User: What is the target, and where does the binder sit?

Model: It is Snakin-1, a cysteine-rich antimicrobial peptide from flowering plants. A nanobody is modelled against a patch of its helices and loops, including I6, F12, K16, K42 to P46, and D53 to P56. All structures and outcomes here are computed, not measured.

User: The target sequence is: MAGSEIGGTTAFCSGKCQVRCSKASIKDGCLKYCNICCKECKCVPPGTYGNKDQCPCYRDKVVKGTKKPKCP

The starting nanobody, our first reference, is: QVQLVESGGGLVQAGGSLRLSCAASGRTSSIYLTGWFRQAPGKERDIVAAIYIKSGETYYADSVKGRFTISRDNAKNTVYLQMNSLKPEDTAVYYCNANSGSPSSGGATSSWGQGTQVTVSS

The two are predicted to dock like this:
Amino acid sequence: MAGSEIGGTTAFCSGKCQVRCSKASIKDGCLKYCNICCKECKCVPPGTYGNKDQCPCYRDKVVKGTKKPKCP
Amino acid sequence: QVQLVESGGGLVQAGGSLRLSCAASGRTSSIYLTGWFRQAPGKERDIVAAIYIKSGETYYADSVKGRFTISRDNAKNTVYLQMNSLKPEDTAVYYCNANSGSPSSGGATSSWGQGTQVTVSS
């Protein structure tokens, strides 16, 4: 059951992304990409910003065709 | 490759306590999240708690907040779940889980233990 590991569950990702995006100016966009990245990386950095070294996969994702970070 | 072994399960009366351990071996340096899931008969496996390896920040399911504490001993590559004020609804097989970086896929890899039974009698 691939969706049952840490970071693969809706409860973990949704909960962590709510915190991560709580201070975002565009909350819906933040939540969308945070959840996509959480599902792919099985991790969301703690706090509202920074700490991306704790989730290397999340830290390193970029928007296709750019060097812009994909994950908030 | 990461191998996880759980221990510490057993039979306990409601209101009692148990401490579960999860020992990790193999390529443990790439682990960035470790935690616990549980599965009761006929139910899906649900997350219980998780801990970030670097910061020590924790996550708890609402059903266990205030009763369970996750912790880690970095020197021993071991994660613990202290379960207090146990209820019959906590009866389940408890599984350790660890998420690691995966250089070949650019994503993440998940490892699971074999599980340890916790039975809480009333």
């Amino acid at each position: 059951m691939a969706g049952s590991e840490i970071g693969g569950t809706t409860a973990f990702c949704s909960g962590k992304c709510q915190v991560r995006c709580s201070k975002a100016s565009i909350k819906d966009g933040c939540l969308k990409y945070c959840n996509i990245c959480c599902k792919e990386c099985k991790c969301v950095p703690p706090g509202t910003y920074g700490n991306k070294d704790q989730c290397p996969c999340y830290r390193d994702k970029v928007v296709k065709g750019t060097k812009k970070p994909k994950c908030p | 490759q990461v191998q996880l072994v759980e221990s510490g399960g057993g039979l306990v009366q409601a209101g009692g306590s148990l401490r579960l351990s999860c020992a990790a071996s193999g390529r443990t340096s790439s682990i960035y999240l470790t935690g616990w899931f549980r599965q009761a008969p006929g139910k899906e496996r649900d997350i219980v708690a998780a801990i970030y390896i670097k910061s020590g920040e924790t996550y708890y399911a609402d059903s266990v907040k205030g009763r369970f504490t996750i912790s880690r001993d970095n020197a021993k590559n071991t994660v613990y779940l202290q379960m207090n004020s146990l209820k019959p609804e906590d009866t389940a097989v408890y599984y350790c889980n660890a998420n690691s970086g995966s250089p070949s896929s650019g994503g993440a890899t998940s490892s699971w233990g074999q599980g340890t039974q916790v039975t809480v009698s009333s």

Numbering runs sequentially along each chain, without an antibody scheme, and all mutations are in the binder.

Take Y52L/S55Y/Y59E in CDR2. Y52 lies against target K16, C43, V44 and P46 and hydrogen-bonds to the V44 backbone. S55 hydrogen-bonds to target Q54, and Y59 rests on target F12 and K16. Does predicted binding go up, down or stay flat?

Model: Down, with no reliable pose. Losing two aromatic contacts may matter, but the three mutations cannot be separated.

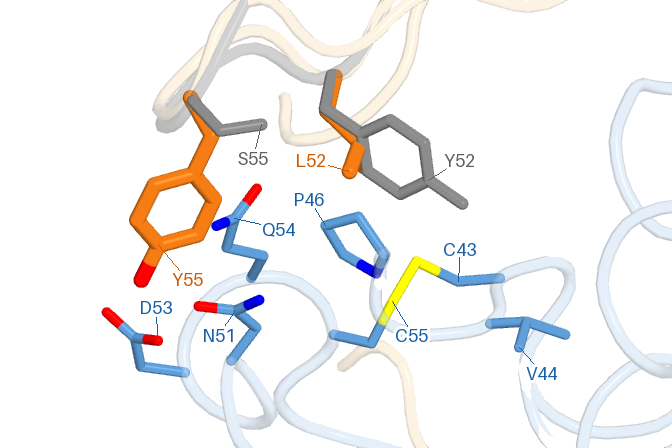
Y52L and S55Y overlaid on the reference pose near target V44, P46 and Q54, with old side chains gray, new ones orange and target residues blue. These views use one predicted model apiece and draw its polar contacts as dashes; the description keeps to bonds found in a majority of the models.

User: G101 in CDR3 has no stable target contact. Is G101N predicted to strengthen or weaken binding?

Model: To strengthen it. N101 packs against target P56, probably by supplying a side chain where glycine has none. This mutant becomes the reference.

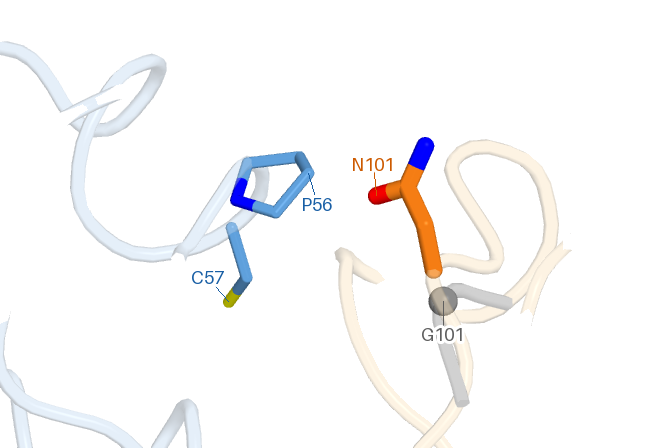
G101N beside target P56 and C57.

User: In CDR3, G106 grazes target C57 and K61, and G107 grazes C57. Can G106L/G107N be regarded as beneficial?

Model: No, it is predicted to be highly detrimental, and no dependable pose emerges. The loop may need flexibility or room here, though the faint original contacts explain little.

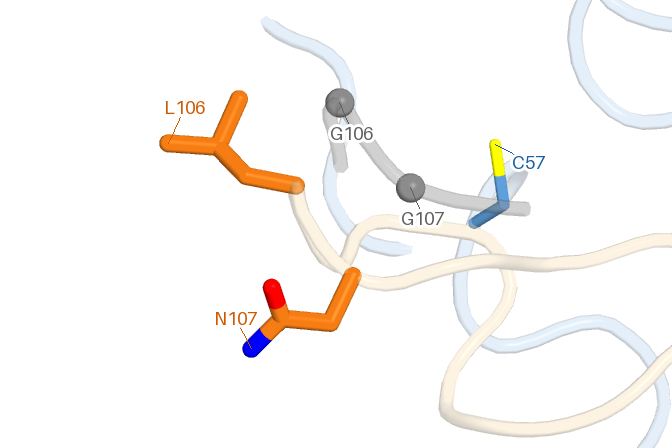
G106L and G107N overlaid on the reference pose near target C57.

User: Also in CDR3, N99 packs against target K42 and hydrogen-bonds to its backbone, while T109 has no lasting contact. Is N99P/T109Y an improvement?

Model: Yes, a large predicted improvement, and the new reference. P99 stays against target K42, and Y109 reaches T9 and K42. The pose shifts: binder I47 and T58 gain backbone hydrogen bonds to target G8 and K16, while binder Y32 loses its bond to C41 and, like Y52, leaves C43. Proline may stiffen the loop and tyrosine may cover the lysine's hydrocarbon stem, but neither earns the credit alone.

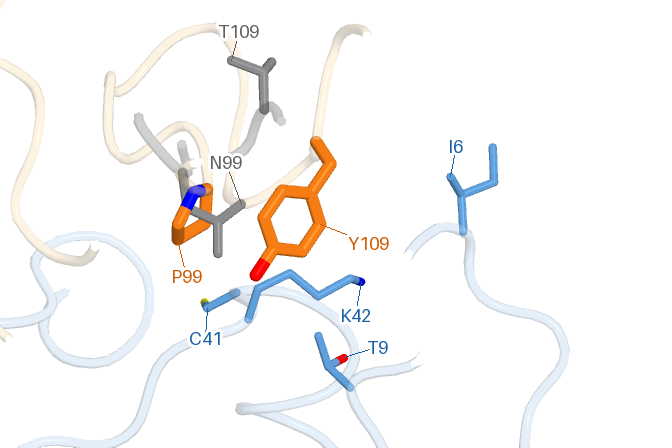
N99P and T109Y near target I6, T9 and K42.

User: In CDR2, E57 forms a salt bridge with target K16 and touches P46, while Y59 rests on target F12. Up, down or flat for E57F/Y59L?

Model: Sharply down in the prediction, without a trustworthy pose. The mutant removes both a charge partner for target K16 and a ring beside F12, and either could be responsible.

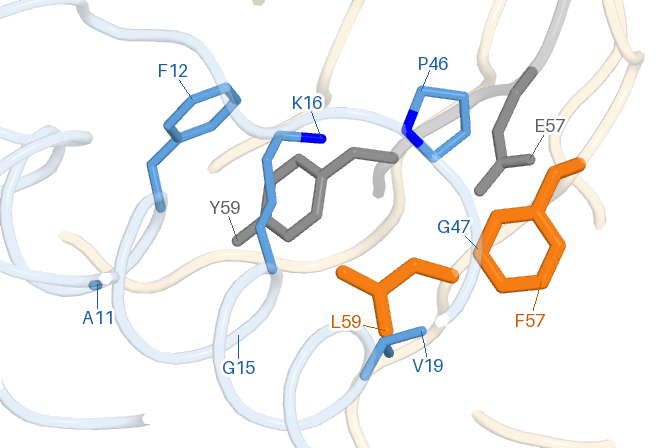
E57F and Y59L near target F12, K16 and P46.

User: S55 hydrogen-bonds to target Q54. Should S55V strengthen or weaken binding?

Model: It is predicted to strengthen it, and is carried forward. V55 packs against target Q54, suggesting that a small nonpolar contact can replace the hydrogen bond. Binder Y32 gains target D53, and binder F37 and Y109 gain I6. These gains apparently outweigh losses that include binder K54's salt bridge to D53 and I47's bond to G8.

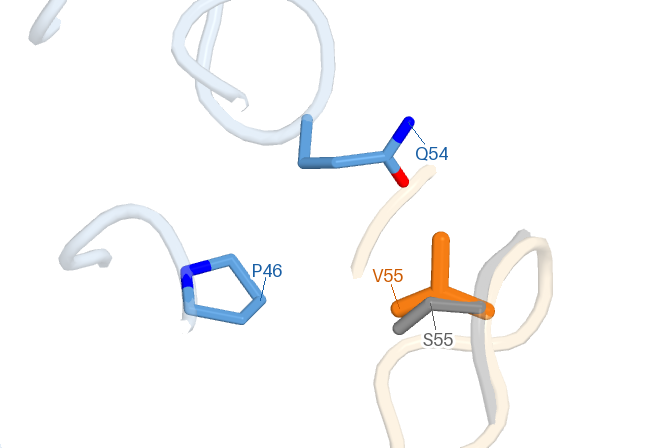
S55V beside target P46 and Q54.

User: Y59 now lies against target F12 and K16. Is Y59L by itself beneficial?

Model: No, it is very detrimental to predicted binding. Leucine touches the same two residues, but binder T58 loses its bond to target K16, Y32 loses D53, and F37 loses I6. A flat ring probably seats this region in a way that branched leucine cannot.

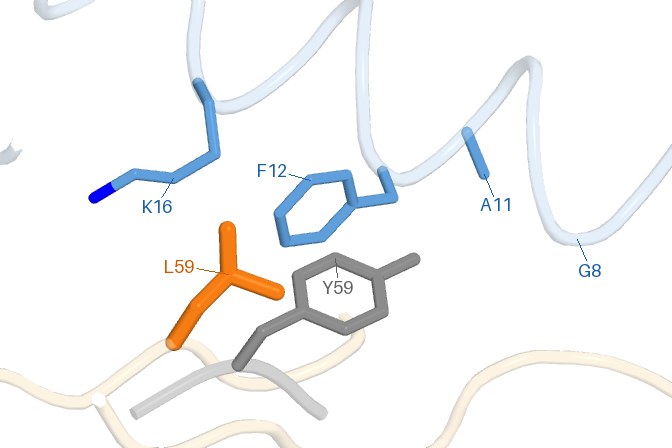
Y59L beside target F12 and K16.

User: Y52 hydrogen-bonds to the target's V44 backbone and touches P46, while Y109 packs against target I6 and K42. Does Y52D/Y109A improve binding?

Model: No, it is a large predicted regression, with no settled pose. Two broad contacts disappear together, and aspartate probably suits the nonpolar surface of target V44 and P46 poorly.

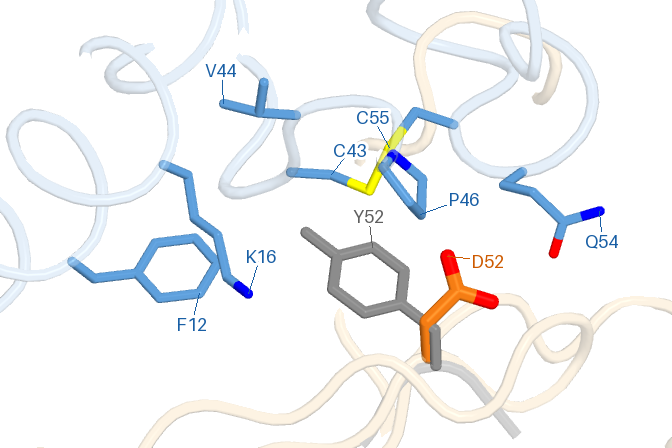
Y52D overlaid on the reference pose near target V44 and P46.

User: I53 in CDR2 and A108 in CDR3 make no consistent contact, while G107 shares a backbone hydrogen bond with target E40. Which way does I53L/G107A/A108G move binding?

Model: Up, as predicted, making it the reference. L53 and A107 have no stable contacts, and G108 only brushes target E40 and K42. Elsewhere, binder K54 regains its salt bridge to target D53 and packs against Q54, while V55 reaches P46. The benefit seems indirect and cannot be assigned to one mutation.

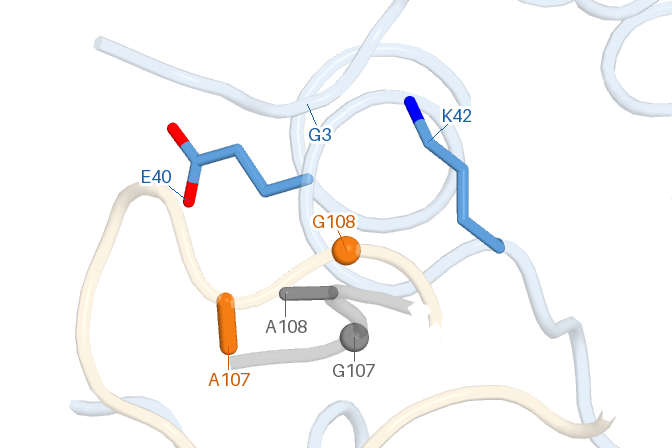
G107A and A108G near target E40 and K42, with the old binder overlaid on the new pose.

User: Y52 packs against target V44 and P46 and keeps its bond to the V44 backbone. S104 in CDR3 grazes target K61. Does Y52S/S104H strengthen or weaken binding?

Model: It is predicted to weaken it greatly, leaving the pose uncertain. Serine keeps a hydroxyl but probably lacks the reach and bulk to replace tyrosine. H104 may also contribute.

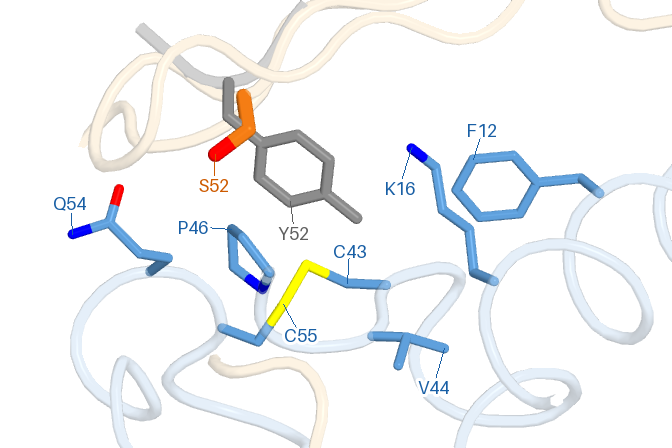
Y52S overlaid on the reference pose near target V44 and P46.

User: Y59 rests on target F12, and S100 in CDR3 brushes target C57. Is Y59R/S100R beneficial?

Model: No, the predicted harm is large, and no reliable pose is found. R59 would replace the ring with a positive charge near target K16, a plausible cause, though R100 is not tested separately.

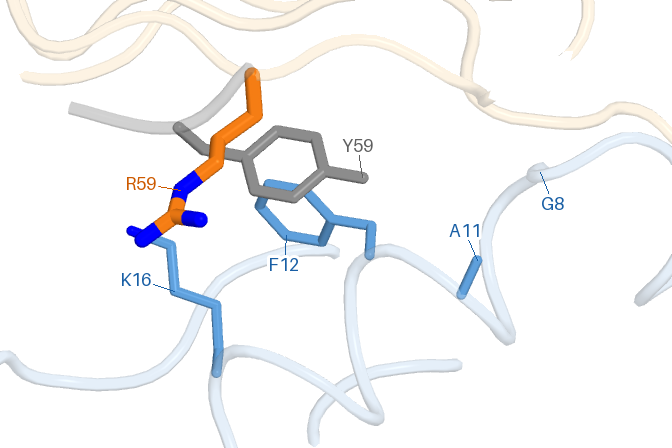
Y59R near target F12 and K16.

User: N101 packs against target P56 and shares a backbone hydrogen bond with C57. Is N101Y an improvement?

Model: No, a predicted regression. Y101 touches target C57 but loses that bond and the P56 contact, and binder P103 loses its hold on target D60 and K61. The bulky ring probably displaces the loop, whereas asparagine adds contact and still fits.

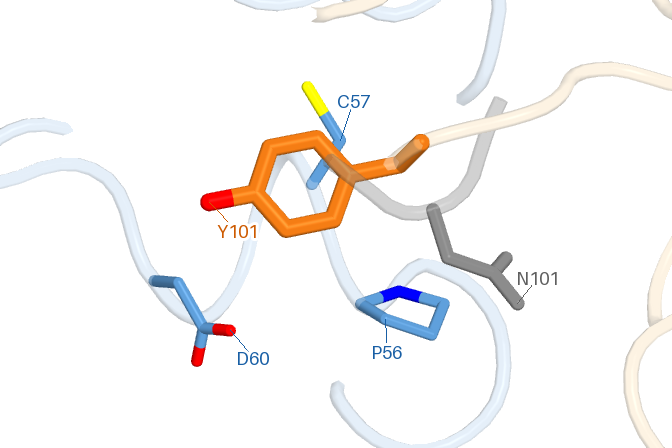
N101Y near target P56, C57 and D60.

User: Y52 still meets target V44 and P46, and Y59 meets F12. Up, down or flat for Y52E/Y59R?

Model: Far down in the prediction, with no convincing pose. Both rings give way to flexible, charged side chains, which probably fit these largely nonpolar surfaces badly.

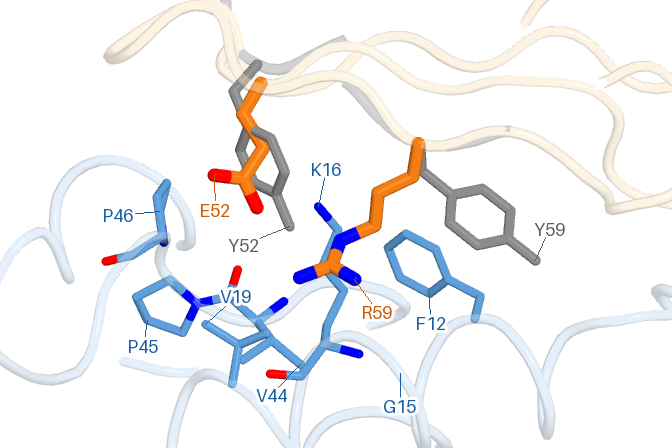
Y52E and Y59R overlaid on the reference pose near target F12, K16, V44 and P46.

User: E57 pairs with target K16 and touches P46, while G108 skims target E40 and K42. Is E57L/G108P expected to strengthen or weaken binding?

Model: To weaken it substantially, in the model. L57 keeps target P46 but cannot form the salt bridge, and P108 packs against K42. Binder R45 loses target I6, V55 loses P46, and K54 loses its bridge to D53. The missing charge, a constrained CDR3, or both could be responsible.

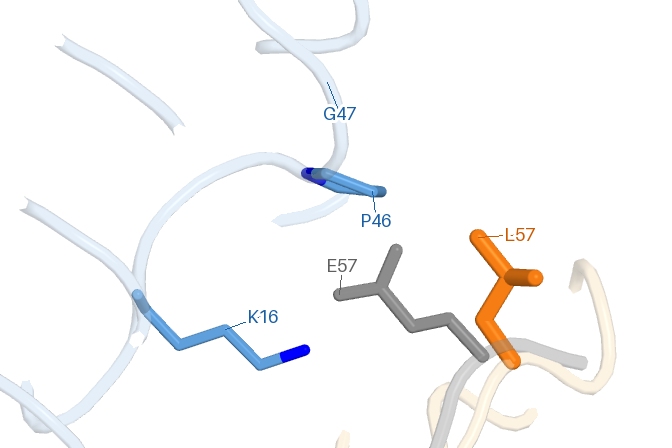
E57L beside target K16 and P46.

User: Y52 bonds to the target's V44 backbone, E57 bridges to K16, and the backbone of T58 in CDR2 also bonds to K16. Can Y52F/E57D/T58P be regarded as beneficial?

Model: No, it is predicted to be strongly detrimental. F52 packs against target C43, P46, Q54 and C55 but has no hydroxyl for V44. The shorter D57 makes a backbone hydrogen bond to K16 instead of the salt bridge, and P58 hardly reaches it. Binder K54 and V55 gain backbone bonds to target Q54, while V55 leaves P46. The new contacts seem unable to replace the original polar ones.

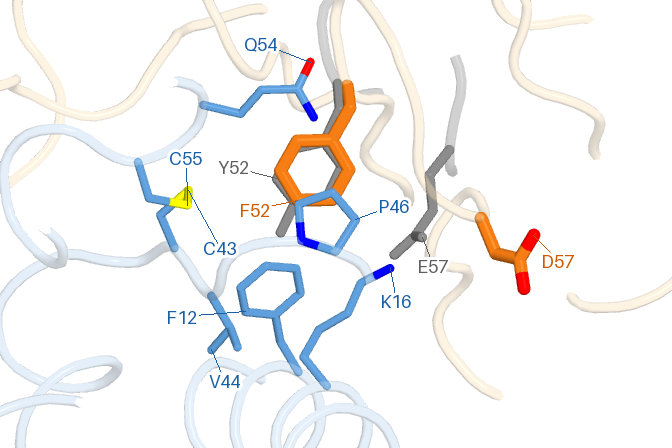
Y52F and E57D near target K16, C43, V44 and P46.

User: G106 now has no persistent target contact. Does G106R improve binding?

Model: No, predicted binding is neither better nor worse, so the reference stays. R106 makes no stable contact either and probably faces solvent.

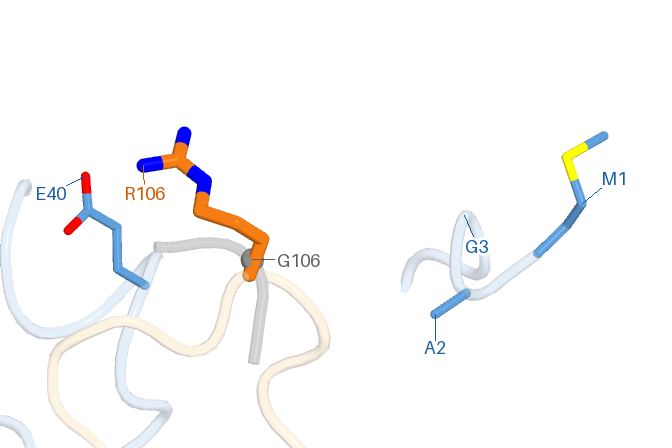
G106R near target M1, A2, G3 and E40.

User: Which design is best overall?

Model: The one carrying I53L/S55V/N99P/G101N/G107A/A108G/T109Y. Its predicted binding is far better than the starting design's, and its interface is modelled with confidence.

Its sequence is: QVQLVESGGGLVQAGGSLRLSCAASGRTSSIYLTGWFRQAPGKERDIVAAIYLKVGETYYADSVKGRFTISRDNAKNTVYLQMNSLKPEDTAVYYCNAPSNSPSSGAGYSSWGQGTQVTVSS

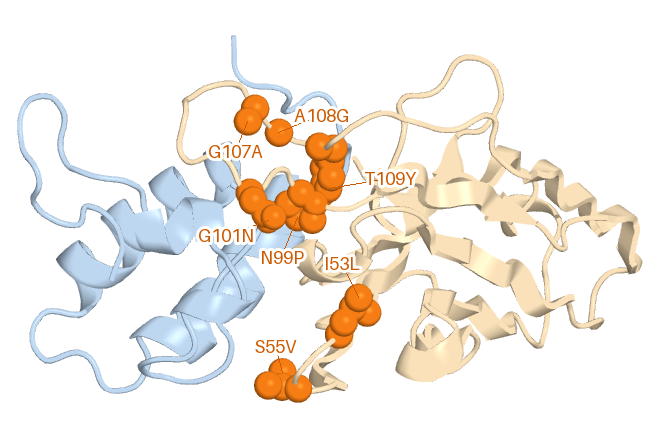
The final complex, with the target pale blue, the binder pale orange and side chains that differ from the start as orange spheres.

User: What does this target want from a binder?

Model: In CDR2, the predictions favor Y59 against target F12, Y52 over V44 and P46 with a hydrogen bond to the backbone, and E57 paired with K16. Only position 59 is tested alone, so the case for the other two is less direct. A small nonpolar V55 suits the surface by target P46 and Q54, while binder K54 pairs with D53.

In CDR3, they favor P99 and Y109 together around target K42, and a modestly sized N101 at P56, with P103 against D60 and K61. Binder Y32 covers target D53, Q54 and P56, and framework residues F37, R45, I47 and W112 hold the target's I6 to G8 stretch.

They argue against replacing the tyrosines at 52 and 59, shortening or neutralizing E57, and putting a bulky ring at 101. Arginine at 106, which finds no partner, brings no predicted gain.